The target was ENN33_10635, a UPF0237 protein from Ignavibacteria, and the sequence used may represent one domain of it.

Target sequence: MEKFPADDSTPASNELAEGRVIITSFGLNEPGIVAAITKSLSEAKCDIQDISQKLMEEFFTMIMIVDITNSPKDFKELQQELKEVAEKLNIKIYLQHEDVFRMMHRL

The site lay mainly across the target's strands, bordered by loops and a helix near the C-terminus. A 71-residue, three-helix minibinder met it with helices 1 and 2.

Starting binder sequence: SSDLEDFKFIFFVMDTFAENFPEEDDEDDEELIEFGRKFLRYLEKNGYPEEFSERFEELYRRLRSLIEEAQ

Predicted structure:
Amino acid sequence: MEKFPADDSTPASNELAEGRVIITSFGLNEPGIVAAITKSLSEAKCDIQDISQKLMEEFFTMIMIVDITNSPKDFKELQQELKEVAEKLNIKIYLQHEDVFRMMHRL
Amino acid sequence: SSDLEDFKFIFFVMDTFAENFPEEDDEDDEELIEFGRKFLRYLEKNGYPEEFSERFEELYRRLRSLIEEAQ
């Protein structure tokens, strides 16, 4: 099928990666942090595309790339749920859309 | 180099929280402040890649501001 310009899959450039979020977390390192975060994301039908973590002394740091396009929950609902997870684990979790992430990081 | 990748990772984490620090409700976030102090000590001890000089100076000022406001 031919459409201007909506069906050019490359105007899938019009389909920005709005469904991808970057999840950043840190806190004192303890067992179960990754499990708790990934459980919450899995229950929300999010597609976890990358998980990377590093330790800095006693601190746990993690960056996740997650596609929320097919989640029944929107960004704000996920943000609230992960805030609750963060409070129970006594860590910090921050969500940001991938586009915002790219705009804020000038590296 | 793995050292560059480790720095970029930790820098990104710190930069994210420094730029998106929760609003005034969490101005006394002791964990963020302590993490910021440890990150600054890490950089003083290990240095940072030259290509990050301008970004580091901006982050450094931001972290000091957060630490000072928490007091």
């Amino acid at each position: 099928m031919e459409k201007f310009p909506a069906d050019d899959s490359t105007p899938a450039s019009n389909e920005l990666a709005e469904g991808r979020v970057i999840i950043t977390s840190f806190g004192l390192n303890e067992p179960g942090i990754v499990a708790a975060i990934t459980k919450s994301l899995s229950e929300a039908k999010c597609d976890i595309q990358d998980i990377s973590q590093k330790l800095m002394e006693e601190f746990f740091t993690m960056i996740m790339i997650v596609d929320i396009t097919n989640s029944p929950k929107d960004f704000k609902e996920l943000q609230q749920e992960l805030k609750e997870v963060a409070e129970k684990l006594n860590i910090k979790i921050y969500l940001q859309h991938e586009d915002v992430f790219r705009m804020m990081h000038r590296l | 180099s793995s050292d560059l990748e480790d720095f970029k990772f930790i820098f990104f984490v710190m930069d994210t929280f420094a730029e998106n620090f929760p609003e005034e409700d969490d101005e006394d976030d002791e964990e963020l402040i302590e993490f910021g102090r440890k990150f600054l000590r890490y950089l003083e001890k290990n240095g940072y890649p030259e290509e990050f000089s301008e970004r580091f100076e901006e982050l450094y000022r931001r972290l000091r501001s957060l630490i000072e406001e928490a007091q």

All structures were modeled, so every effect on binding described here is a prediction rather than a measurement. Changes were always made in the binder, and each variant was compared with the parent sequence, the best design up to that point.

## Variant 1: F35E, R55E

Binder F35, in helix 2, lay against target F26, M56, F59 and T61, while R55, in helix 3, grazed the target's C-terminal residues. For binding to the target, F35E with R55E was predicted to be harmful. No reliable complex emerged. A charge on that largely nonpolar patch was probably costly, although R55E may have contributed.

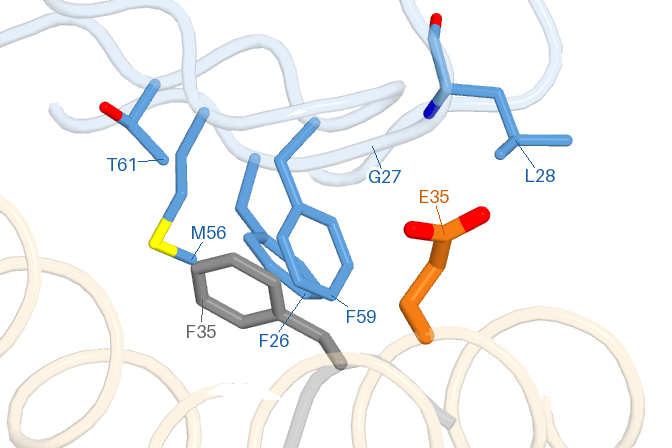
F35E (old side chain gray, new orange) is shown with target F26, M56, F59 and T61 (blue). Dashes in these pictures mark polar contacts in a single prediction; the description keeps to bonds found in a majority of the models.

## Variant 2: F12Y, E58D

Binder F12, in helix 1, touched target T24, I63, F101 and H105; binder E58, in helix 3, had no lasting contact. Predicted affinity for this variant stayed about the same. The binder shifted, and Y12 met target I22, I63 and F101, suggesting that either aromatic ring could serve. The parent sequence was retained.

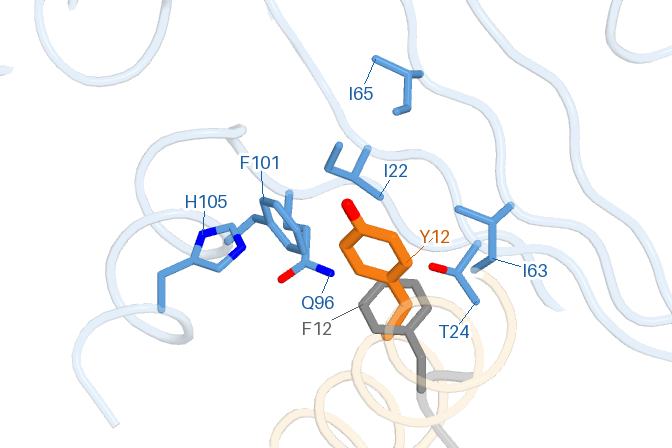
F12Y is shown with target I22, T24, I63, F101 and H105.

## Variant 3: F35Y, K38R, E58K

Binder F35 covered the patch around target M56, K38 in helix 2 formed salt bridges with target E57 and E58, and binder E58 made no regular contact. Binding-wise, the variant was predicted to be impaired. Its placement was uncertain. The patch may have disfavored tyrosine's hydroxyl, but the three effects could not be separated.

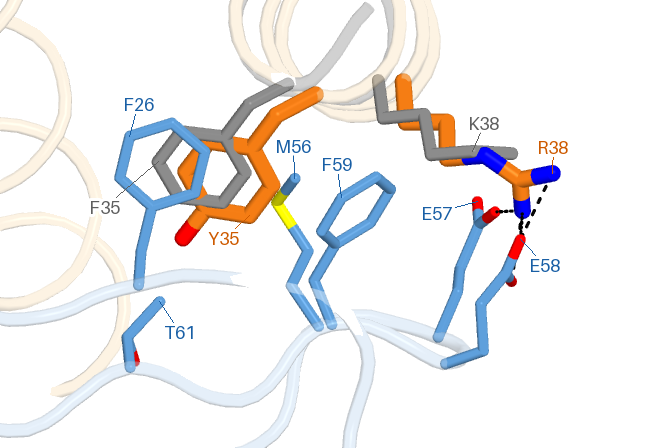
F35Y and K38R are shown with target F26, M56, E57, E58 and F59.

## Variant 4: F9H, E34R, E58W

Binder F9, in helix 1, rested on target S52 to K54 and T61 to I63. Binder E34, in helix 2, touched target F59 near the like-charged target E58, and binder E58 lay outside the interface. Together, the changes were predicted to be highly beneficial for binding.

H9 kept the old contacts and added hydrogen bonds to target S52 and T61, while R34 still touched F59 and W58 engaged nothing consistently. Pairing those hydroxyls and removing a repulsion were both plausible gains, though neither was tested alone. This variant became the parent sequence.

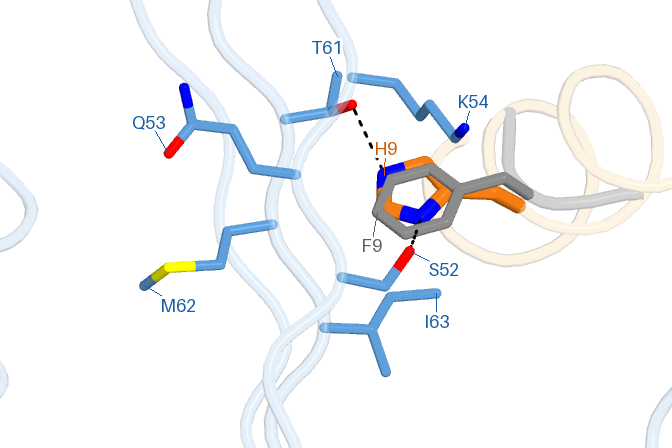
F9H is shown with target S52, K54, T61 and I63.

## Variant 5: V13N, F17I, F52Y

In helix 1, binder V13 touched target T24, F26, T61 and I63, and F17 spanned target T24 to F26 and K92 to Y94. Binder F52, in a loop, had no stable contact. Predicted affinity fell sharply. In a shifted complex, N13 reached only T61 and I17 only F26. A polar amide and a smaller side chain probably covered the strands poorly.

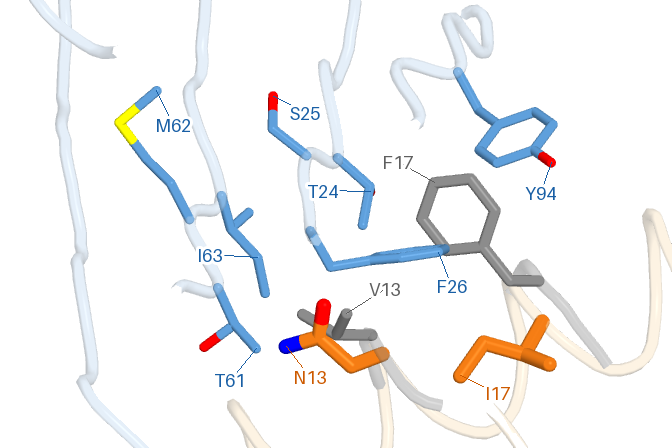
V13N and F17I are shown with target T24, F26, T61, I63 and Y94.

## Variant 6: R34F, E51D

Binder R34 leaned on target F59, and binder E51, in a loop, had no persistent partner. Modeled binding was impaired. F34 still touched F59, so the contacts offered no clear explanation, though losing a positive charge near target E58 may have mattered.

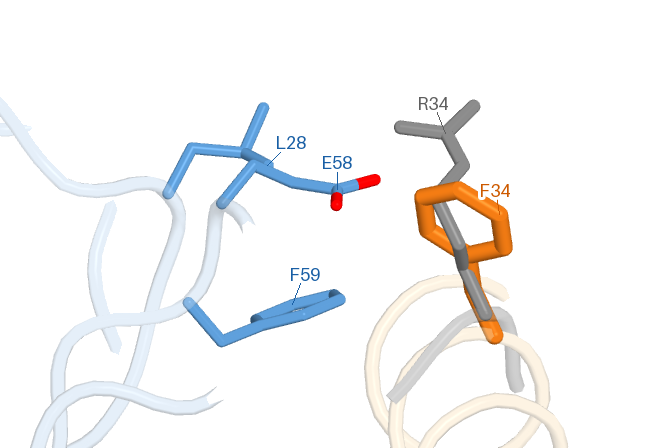
R34F is shown with target L28, E58 and F59.

## Variant 7: F11Q, D15G, R55D

In helix 1, binder F11 had no regular contact and D15 formed a salt bridge with target R106, a residue also near binder R55. The changes were predicted to be very harmful to binding. The new residues only brushed the target's C-terminal end, and the binder moved, drawing V13 and F17 off target T24. The salt bridge was gone, and glycine may also have destabilized the helix.

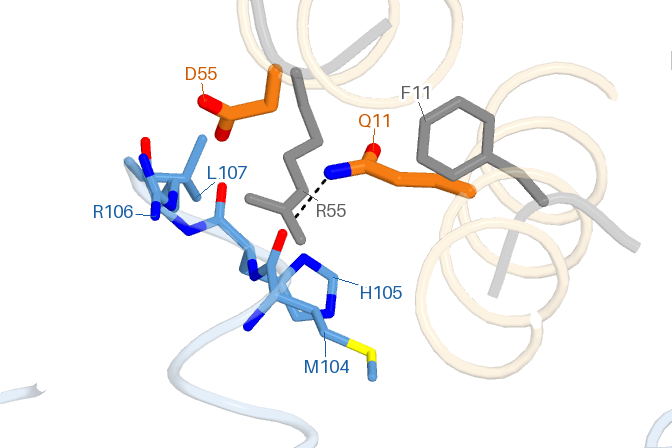
R55D and F11Q are shown with target M104 to L107, with the old binder laid onto the new pose.

## Variant 8: D15F, F52M

Binder D15 paired with target R106, whereas F52 had no steady partner. Predicted affinity went down. Neither new residue held a contact, so the salt bridge may have been given up for little in return.

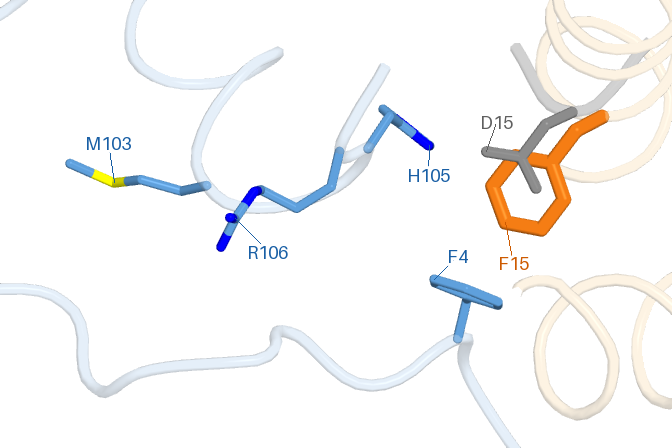
D15F is shown with target F4, M103, H105 and R106.

## Variant 9: V13F, D29E

Binder V13 sat among target T24, F26, T61 and I63, and D29, in a loop, formed a salt bridge with target K92. Binding-wise, the variant was predicted to be severely impaired. The complex could not be modeled reliably. Since D29E preserved the charge, crowding by phenylalanine in valine's place seemed the likelier cause.

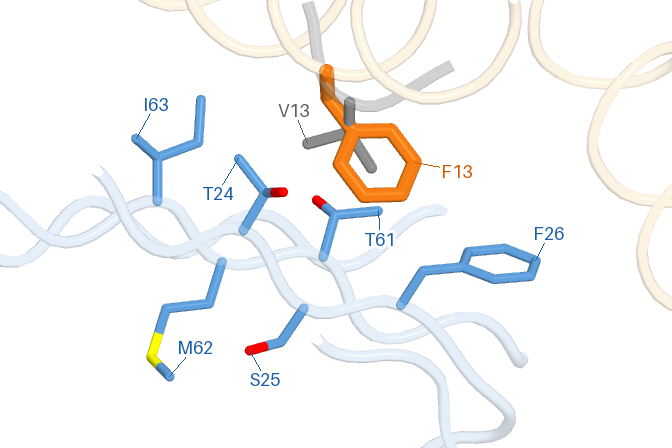
V13F is shown with target T24, F26, T61 and I63.

## Variant 10: K38M, R55F

Binder K38 touched target F59 and paired with target E57 and E58, while R55 lay near target R106. For binding, the pair of changes was predicted to be very harmful. M38 touched target M56, E57 and F59 but could form no salt bridge, and F55 found no lasting contact. The binder shifted, taking F35 and F39 off M56, perhaps because the lysine had helped anchor helix 2.

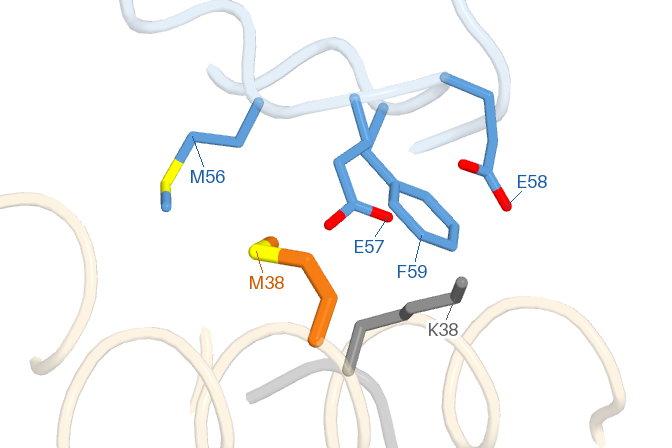
K38M is shown with target M56, E57, E58 and F59.

## Variant 11: D6T, F12E, F35H

Binder D6, in helix 1, formed a salt bridge with target K54. Binder F12 touched target I22, I63, F101 and M103, and F35 covered the M56 patch. Computed affinity decreased. In an altered arrangement, T6 touched K54 without the charge pairing, E12 met only target H105, and H35 met target L28 and F59. Polar replacements probably suited both hydrophobic patches poorly.

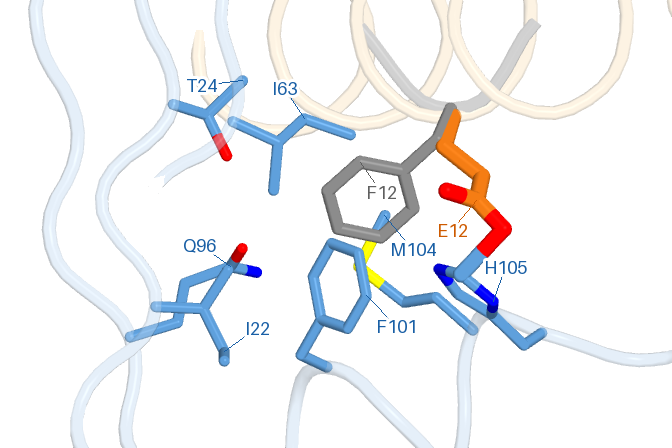
F12E is shown with target I22, I63, F101 and H105.

## Variant 12: I10V, R55K

Binder I10, in helix 1, touched target M56, and R55 sat near target R106. Binding was predicted to be impaired. V10 still reached M56, and K55 skimmed target H105 to L107. These similar contacts did not explain the loss, although valine offered less nonpolar surface.

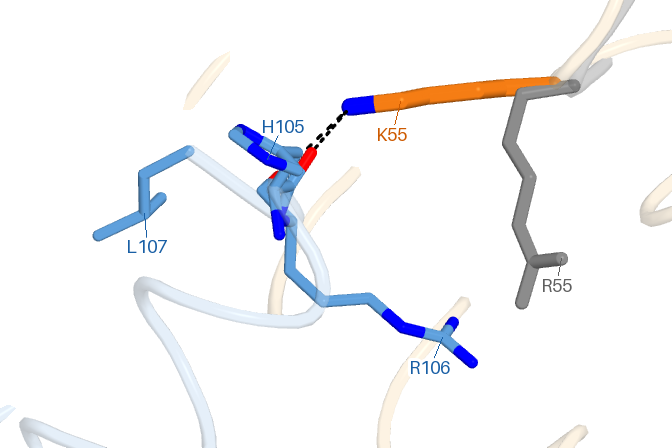
R55K is shown with target H105, R106 and L107.

## Variant 13: F12N, F17P, D29S

Binder F12 and F17 covered the surfaces around target I63 and Y94, respectively, and D29 paired with target K92. The combination was predicted to be highly damaging to binding. No dependable placement was found. Two rings and a charge had been removed, and proline probably disrupted helix 1.

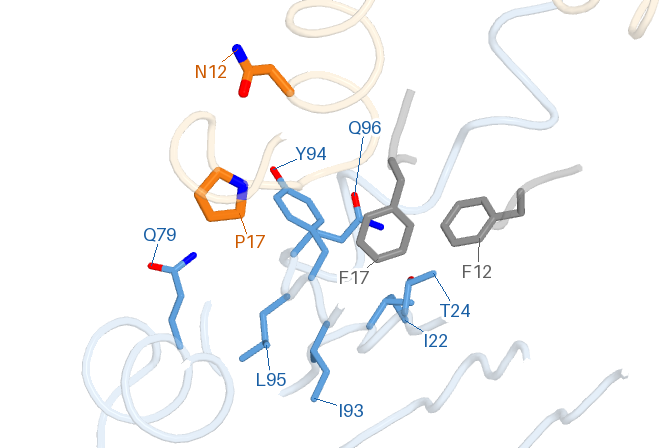
F12N and F17P are shown with target I22, T24, I93 and Y94, with the variant laid onto the earlier design's pose.

## Variant 14: F12L, F17D, F39Y

Binder F12 lay by target I63 and F101, F17 by target F26 and Y94, and F39, in helix 2, by target M56. Predicted affinity dropped steeply. The binder's position was uncertain. Burying aspartate in place of F17 was a likely penalty, but the other changes could not be cleared.

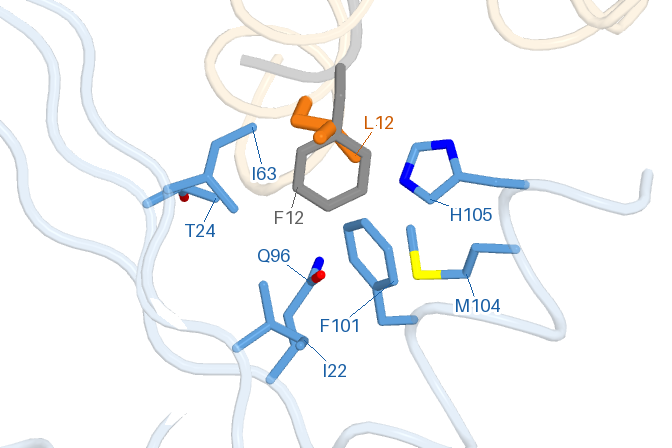
F12L is shown with target I22, T24, I63 and F101.

## Variant 15: I10L, E31L

Binder I10 touched target M56, and E31, in helix 2, hydrogen-bonded to the backbone of target L28. Binding-wise, the variant was predicted to be improved. L10 reached target T61 as well as M56, while L31 settled against target F26, F59, I91 and K92. The added nonpolar contact apparently outweighed the lost hydrogen bond, though neither leucine could be credited alone. This variant became the parent sequence.

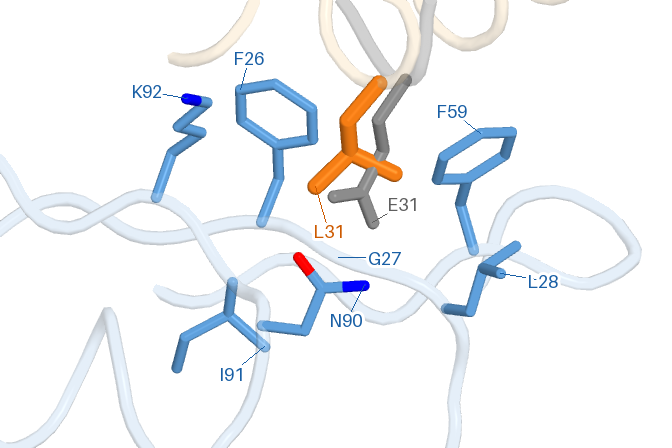
E31L is shown with target F26, L28, F59, I91 and K92.

## Variant 16: L31Y, L32Y

Binder L31 lay among target F26, F59, I91 and K92, and its neighbor L32 touched F26. For binding, the two tyrosines were predicted to be very harmful. Y32 kept its contact, but Y31 instead met target L28 and hydrogen-bonded to target N90. Binder L10 also lost target T61. Tyrosine was probably too bulky for the space L31 had filled.

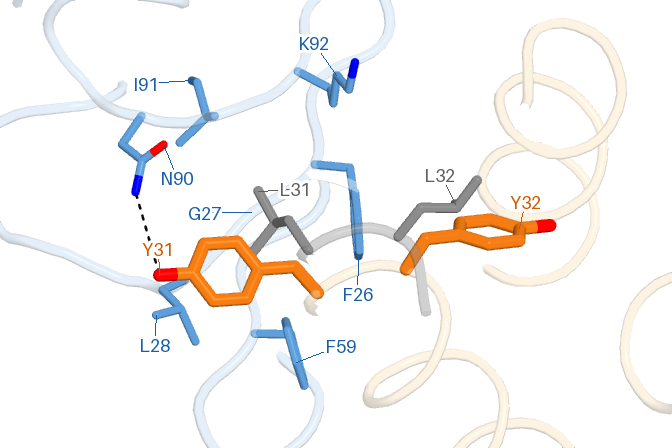
L31Y and L32Y are shown with target F26, L28, F59, N90 and I91.

## Variant 17: K8L, K38F, E68K

Binder K8, in helix 1, and E68, in helix 3, had no regular contacts, while K38 paired with target E57 and E58. Predicted affinity went down. L8 and K68 stayed unengaged, and F38 touched target M56, E57 and F59. Binder R41 gained a salt bridge to E57, which may not have made up for those lost at position 38.

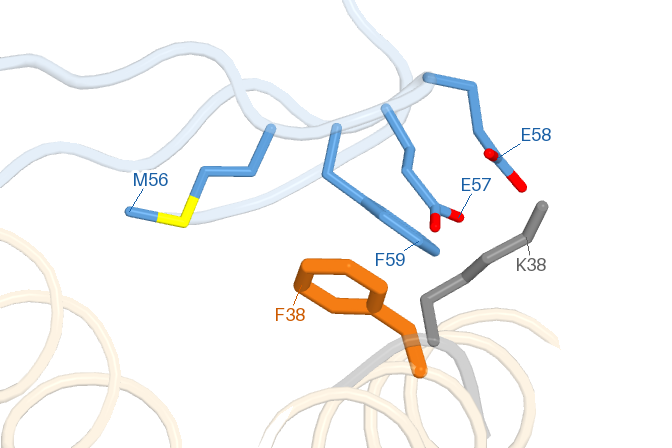
K38F is shown with target M56, E57, E58 and F59.

## Variant 18: K8L, T16V, E68K

Binder T16, in helix 1, touched target T24 and Y94, while K8 and E68 had no steady partners. Modeled binding was impaired. V16 kept those contacts and added target H105, and L8 reached target L107, so the contacts did not explain the decline. K8L and E68K, shared with variant 17, may have contributed to both results.

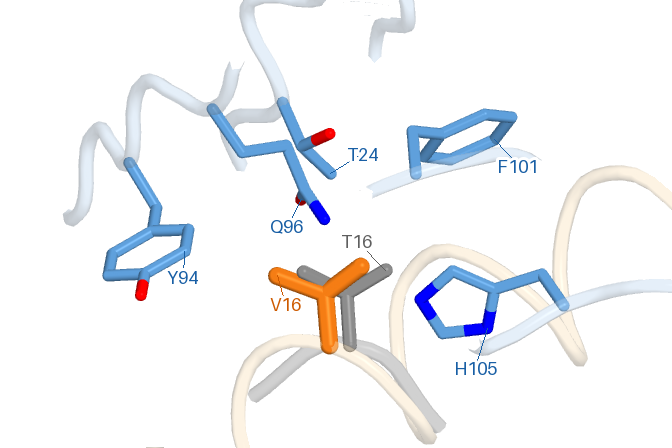
T16V is shown with target T24, Y94 and H105.

## The final design

The best design was variant 15, which carried F9H, I10L, E31L, E34R and E58W. It was predicted to bind far better than the starting design, and its interface was modeled with confidence.

Final binder sequence: SSDLEDFKHLFFVMDTFAENFPEEDDEDDELLIRFGRKFLRYLEKNGYPEEFSERFEWLYRRLRSLIEEAQ

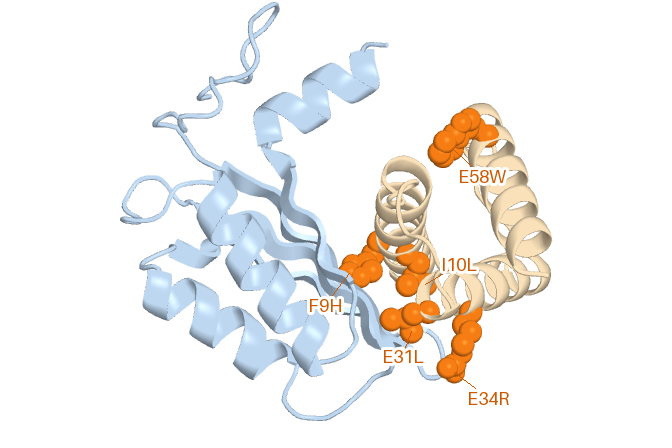
The final complex is shown with the target pale blue, the binder pale orange and side chains that differ from the start as orange spheres.

## What the predictions favored

The predictions favored a nonpolar center with matched polar groups around it, although every variant combined changes and individual preferences remained inferences. In binder helix 1, this meant histidine at 9 for target S52 and T61, leucine at 10 for M56, an aromatic ring at 12 for I63 and F101, compact valine at 13, and phenylalanine at 17 for F26 and Y94. In helix 2, it meant leucines at 31 and 32 and phenylalanine at 35 over the target surface around F26 and F59.

At the rim, the favored design placed positive residues at binder positions 34 and 38 beside target E57 and E58, and aspartates at 6 and 29 opposite target K54 and K92. The predictions argued against polar or charged replacements at binder positions 13, 17 and 35, large rings at 13 and 31, glycine or proline within helix 1, and trading the charges at 15, 34 or 38 for nonpolar side chains.